# A nanobody against a ferritin-like protein

The target was a ferritin-like domain-containing protein from Bacillaceae.

Target sequence: MMKAINGEYAAIACYQKLKNLAPTKNEKTIINEIRKDEIRHFNTFSNLYTQLTGKKHTPIITEKCPSDYKKGIDYAFNDEQETVDLYLDIAYHTDNKKVKEEFLRAAHDEQNHAVWFLYFLR

Starting nanobody, numbered sequentially along the chain: EVQLVESGGGVVQPGGSLRLSCAASGFTVSNYRMAWYRQAAGIERELIASIRRNGSINYVDSVKGRFTISRDNSENTMYLQMNSLRAEDTGLYYCARVVFRFGAGDYWGQGTLVTVSS

Computed backbone of the complex, before any changes:
């Protein structure tokens, strides 16, 4: 749980940078919507962690995304693809129904994000 | 049991080359994102290169064009080819397996020392 919260927090920061670097208004708008999904995931996972443990997790960032726009989009695409598998794995190995539901929903969101990032790499 | 063992470090002159190896056991290297980190004295470990399951590679700017990450699934081993070495490349080099987004490795090797000096 804590490492998923860290990952969402880092994605929020990365996608803010990508939005700022994006060369077109359409790319900025879509990246912003993707970033809003990551904020929802962060809040959802943080709330679940607190409900399950009674503790609040303070997120940390251990890896930063590239500073170049196209390299950053490529990084994001690959990260989103791997995150689908990660979140599905978490969902299938938990006994908690709420955790399972939220990670399944997040996995679908991450797959949708990967499609957008792939589109921007065209 | 998961283990990672680095090798190939040593002393080399500026402009020289070294090839680091990371032999893995207890898991299949190609099933995970793998990374190289380095640690200079008194500084936190920094990620310098990573390779994802699908082969996508990322480098930190300071090593881009000089270092090449690769893996060999038949030997279950990851490599770092370091060319055009500089004094600033001196440090302990660690390989790691990485599972979570933007995260640090969950398993690390012991590190192999690289010293670049005249």
């Amino acid at each position: 749980m804590m490492k998923a919260i860290n990952g969402e927090y880092a994605a929020i920061a990365c996608y803010q940078k990508l939005k700022n670097l994006a060369p077109t208004k359409n790319e900025k708008t879509i990246i912003n919507e993707i970033r809003k999904d990551e904020i929802r995931h962060f809040n959802t996972f943080s709330n679940l962690y607190t409900q399950l443990t009674g503790k609040k997790h303070t997120p940390i960032i251990t890896e930063k995304c590239p500073s170049d726009y196209k390299k950053g989009i490529d990084y994001a695409f690959n990260d989103e693809q791997e995150t689908v598998d990660l979140y599905l794995d978490i969902a299938y190995h938990t006994d908690n129904k709420k955790v399972k539901e939220e990670f399944l929903r997040a996995a679908h969101d991450e797959q949708n994000h990967a499609v957008w990032f792939l589109y921007f790499l065209r | 049991e998961v283990q990672l063992v680095e090798s190939g470090g040593g002393v080399v002159q500026p402009g020289g080359s070294l090839r680091l190896s990371c032999a893995a056991s207890g898991f299949t290297v190609s099933n995970y994102r793998m990374a190289w980190y380095r640690q200079a004295a008194g500084i936190e470990r920094e990620l310098i290169a990573s390779i994802r399951r699908n082969g996508s590679i990322n480098y930190v700017d300071s090593v881009k064009g000089r270092f090449t990450i690769s893996r060999d699934n038949s030997e279950n081993t990851m490599y770092l080819q370091m060319n055009s070495l500089r004094a600033e490349d001196t440090g302990l080099y660690y390989c790691a397996r990485v599972v979570f987004r933007f995260g640090a490795g969950d398993y690390w090797g012991q590190g192999t020392l690289v010293t670049v000096s005249s």

All structures and binding effects described here were predicted by computation, and none was measured.

## CDR2 and the edge of CDR3

The first candidate, R52W in the binder's CDR2, ranked far better than the start. The arginine had rested against target N78, D79 and E82, forming a salt bridge with E82. Tryptophan gave up that bridge but kept those neighbours and reached target Y75, while binder R53 settled against E82. A broad aromatic surface apparently suited this patch more than a charge did, and the candidate became the running best.

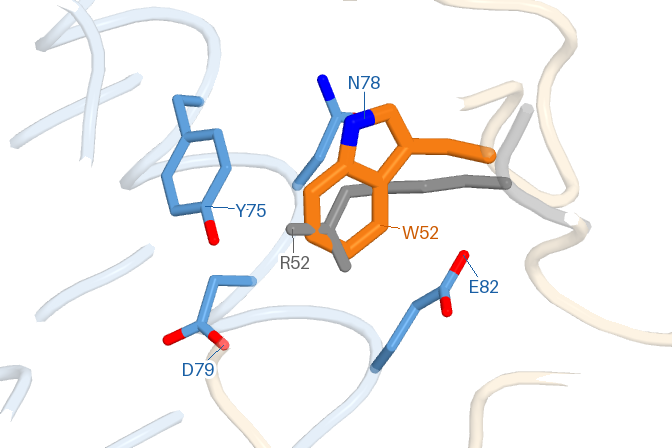
R52W beside target Y75, N78, D79 and E82, with the old side chain in gray, the new one in orange and target residues in blue. These views use one predicted model apiece and draw its polar contacts as dashes; the discussion ignores those that don't recur across predictions.

F100I, in CDR3, was predicted to diminish binding. The phenylalanine ring had spanned target K3 and L86, whereas isoleucine met only K3. Although still hydrophobic, the shorter, branched side chain probably lacked the necessary reach.

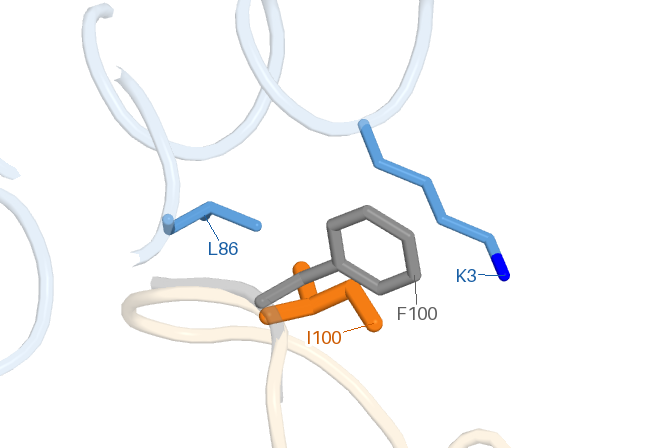
F100I with target K3 and L86.

The CDR2 pair W52R+N58Y ranked worse than the running best. Tyrosine lay against target P66 and Y75, which asparagine had only grazed, but the returning arginine traded its own contact with Y75 for the old salt bridge to E82. Given the first candidate's result, removing the tryptophan was the likely cost, and W52 stayed.

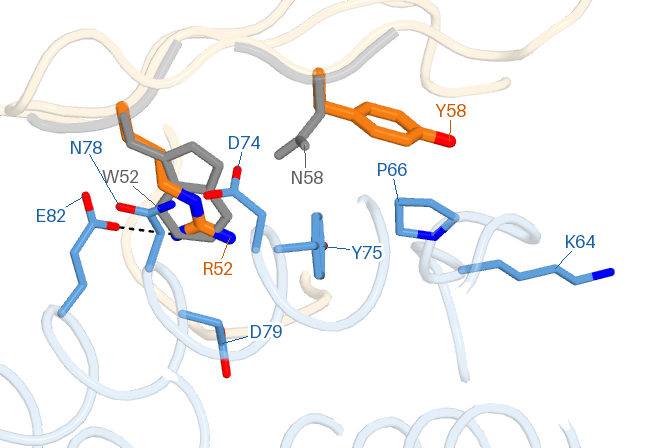
W52R+N58Y among target residues including P66, Y75, N78, D79 and E82.

## The acidic residues and their surroundings

With R101L in CDR3, the nanobody was predicted to bind far worse. R101 had formed salt bridges with target E8, E38, D79, E80 and E110, along with hydrogen bonds to Y15 and T83. The leucine variant could not be placed reliably on the target, plausibly because a hydrocarbon side chain offers clustered carboxylates neither a countercharge nor a hydrogen bond.

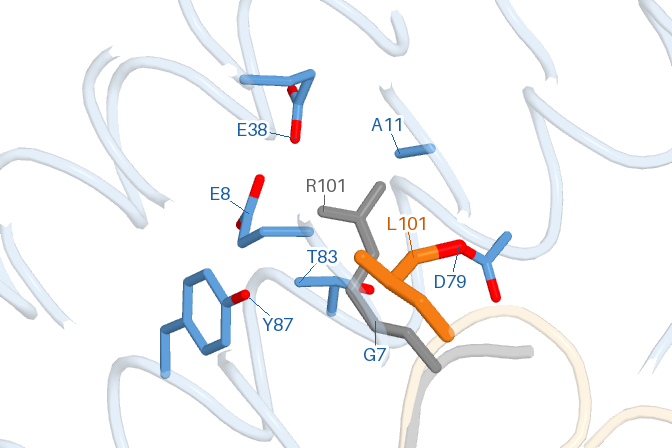
R101L with target residues including E8, E38, D79 and T83.

R33T, in CDR1, ranked far worse. The arginine had paired with E63 in a target loop, and without it no dependable model of the complex emerged. Threonine is short and neutral, so the loss of that salt bridge was a reasonable explanation.

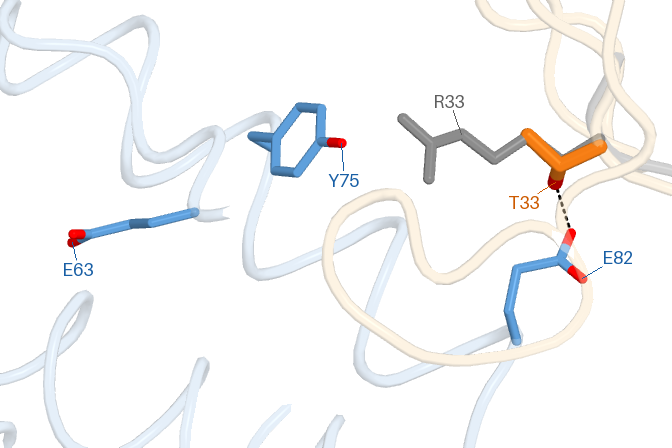
R33T with target E63, Y75 and E82.

F100Y+F102Y left the ranking essentially unchanged. Binder Y100 still met target K3 and L86. Binder Y102 occupied the phenylalanine's place against target G7, A10, A11, C14, Y75 and D79, kept the backbone hydrogen bonds to T62 and E63, and added some packing against E63. With the rings preserved, the hydroxyls seemed tolerated, but they were not carried forward.

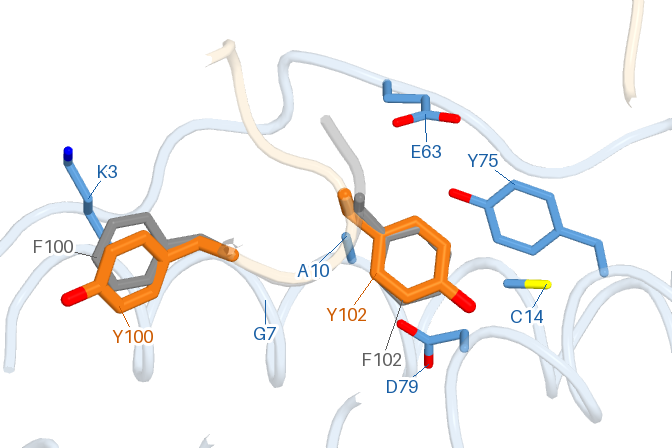
F100Y+F102Y with target residues including K3, A10, C14, E63 and Y75.

The candidate R33N+F102R was predicted to bind far worse, and its position on the target was uncertain. It removed the salt bridge to target E63 and substituted a charged group for the ring that had covered the nonpolar A10, A11 and C14. Either swap could have been damaging, although R33T suggested that losing R33 might suffice.

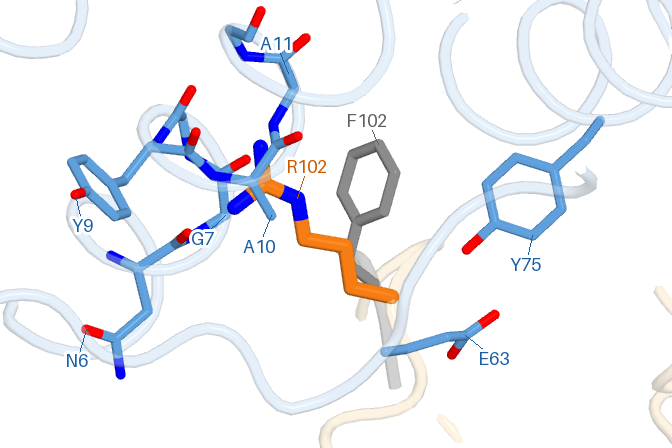
F102R, laid onto the earlier design's pose, with target residues including G7, A10, A11, E63 and Y75.

R53H+N58F also ranked far worse. Binder R53 had formed a salt bridge with target D85 and a backbone hydrogen bond to E82, while N58 had only brushed P66 and Y75. Histidine, shorter and mostly neutral, would struggle to keep the bridge. With no trustworthy structure for the variant and both swaps made together, however, the cause remained open.

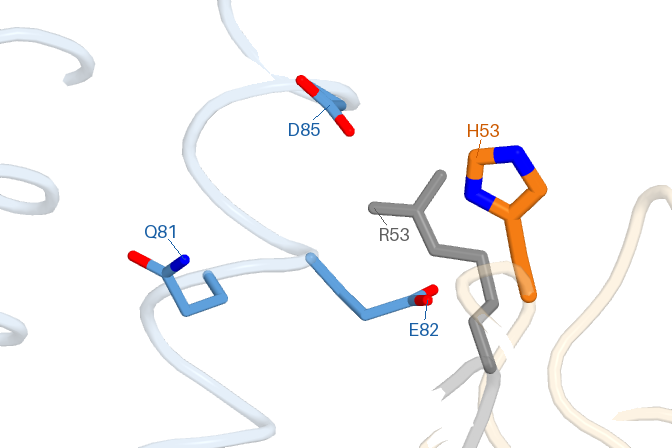
R53H with target Q81, E82 and D85.

R101S was predicted to diminish binding sharply, and it yielded no well-defined complex. Serine is polar, but it is uncharged and much too short to span the acidic cluster that arginine had engaged. Together with the leucine result, this suggested that the site called for both length and positive charge.

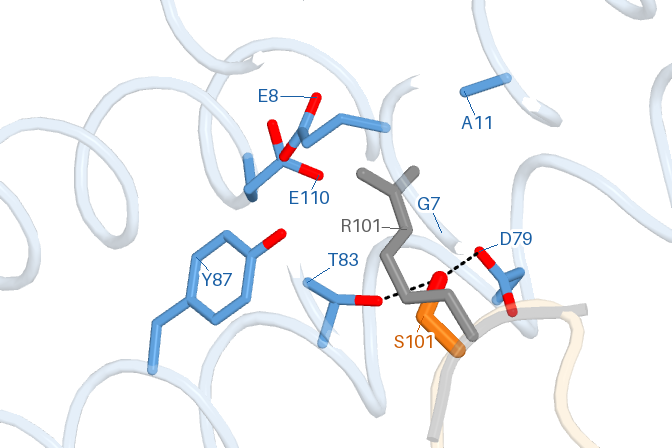
R101S with target residues including E8, D79, T83 and E110.

## The P66 patch and the CDR3 loop

N58L+D106N was predicted to boost binding and became the running best. Leucine nestled against target P66 and Y75, giving their rings a nonpolar partner where asparagine had made only glancing contact. Binder position 106 had no lasting contact before or after, so N58L was the more obvious contributor, though it was never tested alone.

The rest of the interface shifted too. In the binder's framework, Y37 gained a hydrogen bond to target E63 and D61 a salt bridge to target K71. Binder F100 reached target A4, while the losses included the hydrogen bond from R101 to target T83.

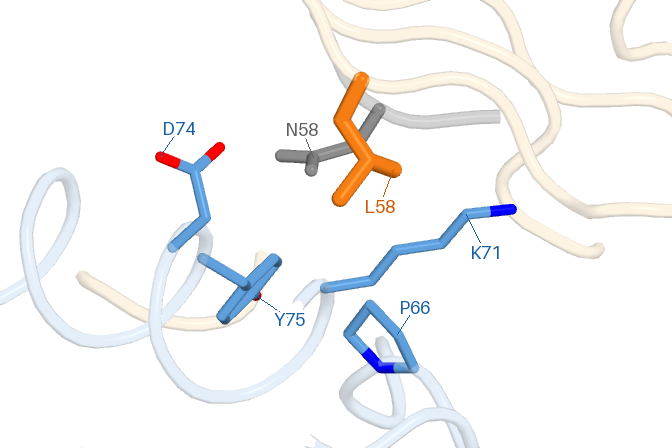
N58L with target P66, K71, D74 and Y75.

On this background, F100D ranked worse. The ring had covered target K3, A4, L86 and I90, and aspartate retained only K3, without forming a salt bridge to it. Binder R101 recovered its hydrogen bond to target T83, but that apparently did not make up for the lost hydrophobic contact.

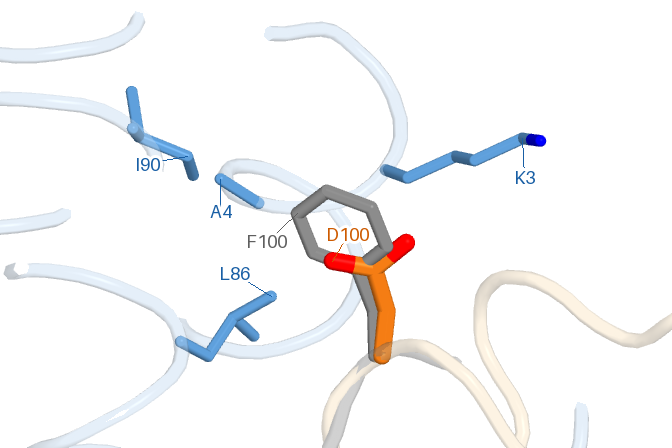
F100D with target K3, A4, L86 and I90.

G103V gave a candidate predicted to bind far worse, with no reliable placement on the target. The glycine had only skimmed target T62 and E63, so its own contacts did little to explain the drop. Valine may have crowded that target loop, or disfavoured a backbone shape that positioned the binder's neighbouring R101 and F102.

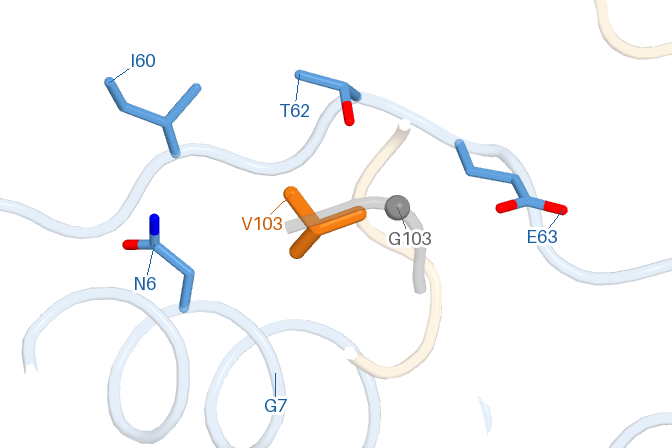
G103V with target N6, G7, I60, T62 and E63.

R101K+G105Y ranked far worse than the running best. Lysine preserved the salt bridges to target E8, E38, E80 and E110 but lost the one to D79 and the hydrogen bond to Y15. Tyrosine leaned on target K3, which glycine had scarcely reached. Binder F102 lost its backbone hydrogen bond with target E63, although R33 and W52 picked up polar contacts with target D79. Lysine may have been a poor substitute for arginine's flat, hydrogen-bonding guanidinium group, or tyrosine may have distorted the loop; this candidate could not separate those effects.

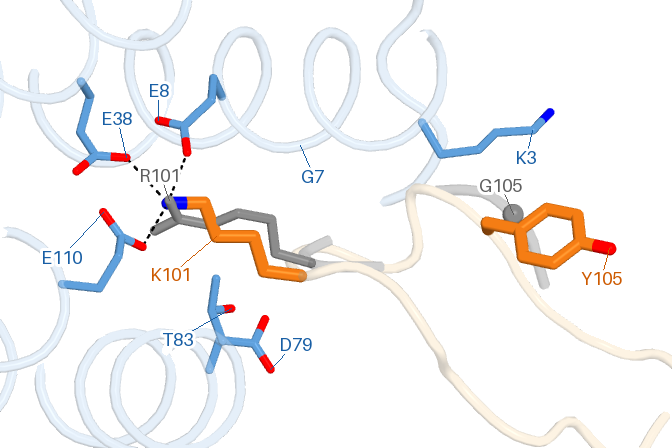
R101K+G105Y with target residues including K3, E8, E38, D79 and E110.

## CDR2 along the target helix

R53N+N54L was predicted to diminish binding. Binder R53 had formed salt bridges with target E82 and D85, and N54 a hydrogen bond with N78. Neither replacement stayed in contact with the target, and binder F100 also lost touch with L86. This polar stretch of helix seemed to favour charged and hydrogen-bonding partners, though each swap's share was unknown.

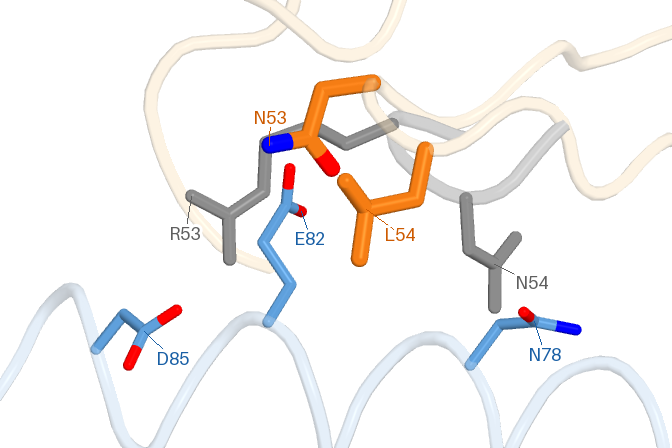
R53N+N54L with target N78, E82 and D85.

With W52T, the design ranked far worse. Tryptophan had stretched across target Y75, N78 and E82, while threonine reached only N78, and binder R53 no longer lay closely against E82. As in the comparison with arginine, the broad ring appeared to cover this helix face best.

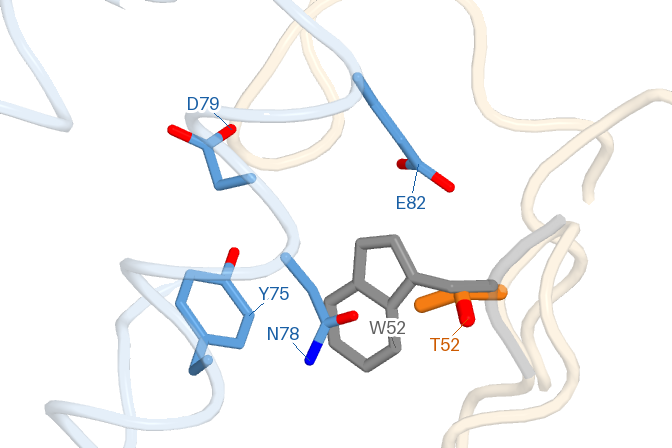
W52T with target Y75, N78, D79 and E82.

I57T made no clear difference to the ranking and was not retained. Neither side chain held a persistent contact with the target. The salt bridge from binder R53 to target E82 and the hydrogen bond from S56 to target N78 disappeared, suggesting that neither was decisive.

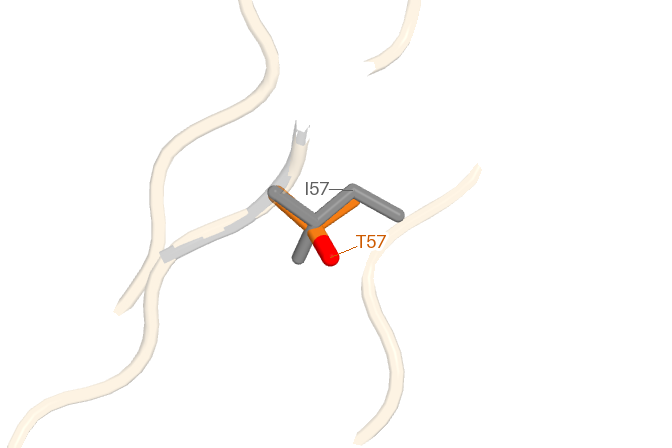
I57T, with no target residue close enough to be drawn.

## The whole interface

The best design overall carried R52W+N58L+D106N. It ranked far better than the start, and its interface was predicted with confidence.

Final sequence: EVQLVESGGGVVQPGGSLRLSCAASGFTVSNYRMAWYRQAAGIERELIASIWRNGSILYVDSVKGRFTISRDNSENTMYLQMNSLRAEDTGLYYCARVVFRFGAGNYWGQGTLVTVSS

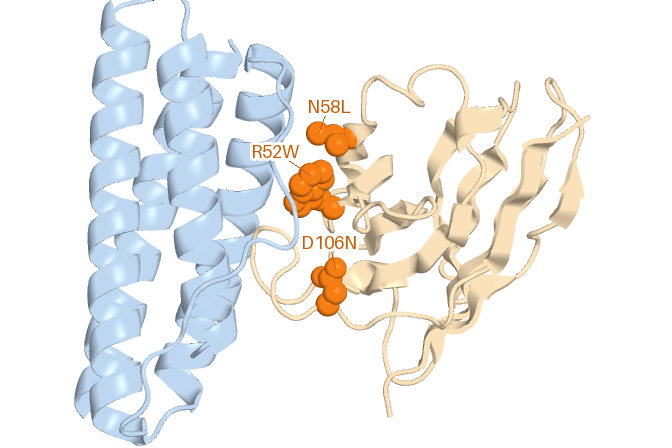
The final complex, with the target in pale blue, the binder in pale orange and the side chains that differ from the start as orange spheres.

The predictions favoured a binder that met this target's acidic residues with arginines. The clearest cases were R101, in the cluster around target E8, E38 and E110, and R33, opposite target E63. Support for R53 near target D85 came only from paired swaps.

Around those charges, the predictions favoured broad or nonpolar side chains: tryptophan at binder position 52 across target Y75, N78 and E82, an aromatic ring at 100 against K3 and L86, and another at 102 over A10, A11 and C14. Phenylalanine and tyrosine served about equally at the latter two positions. Leucine at 58 probably helped beside target P66 and Y75, and position 103 was better left as glycine.

The changes to avoid were those that removed the arginines, replaced the rings with smaller or charged side chains, or added bulk at 103. Even lysine at 101, tested only alongside G105Y, could not be assumed a safe substitute.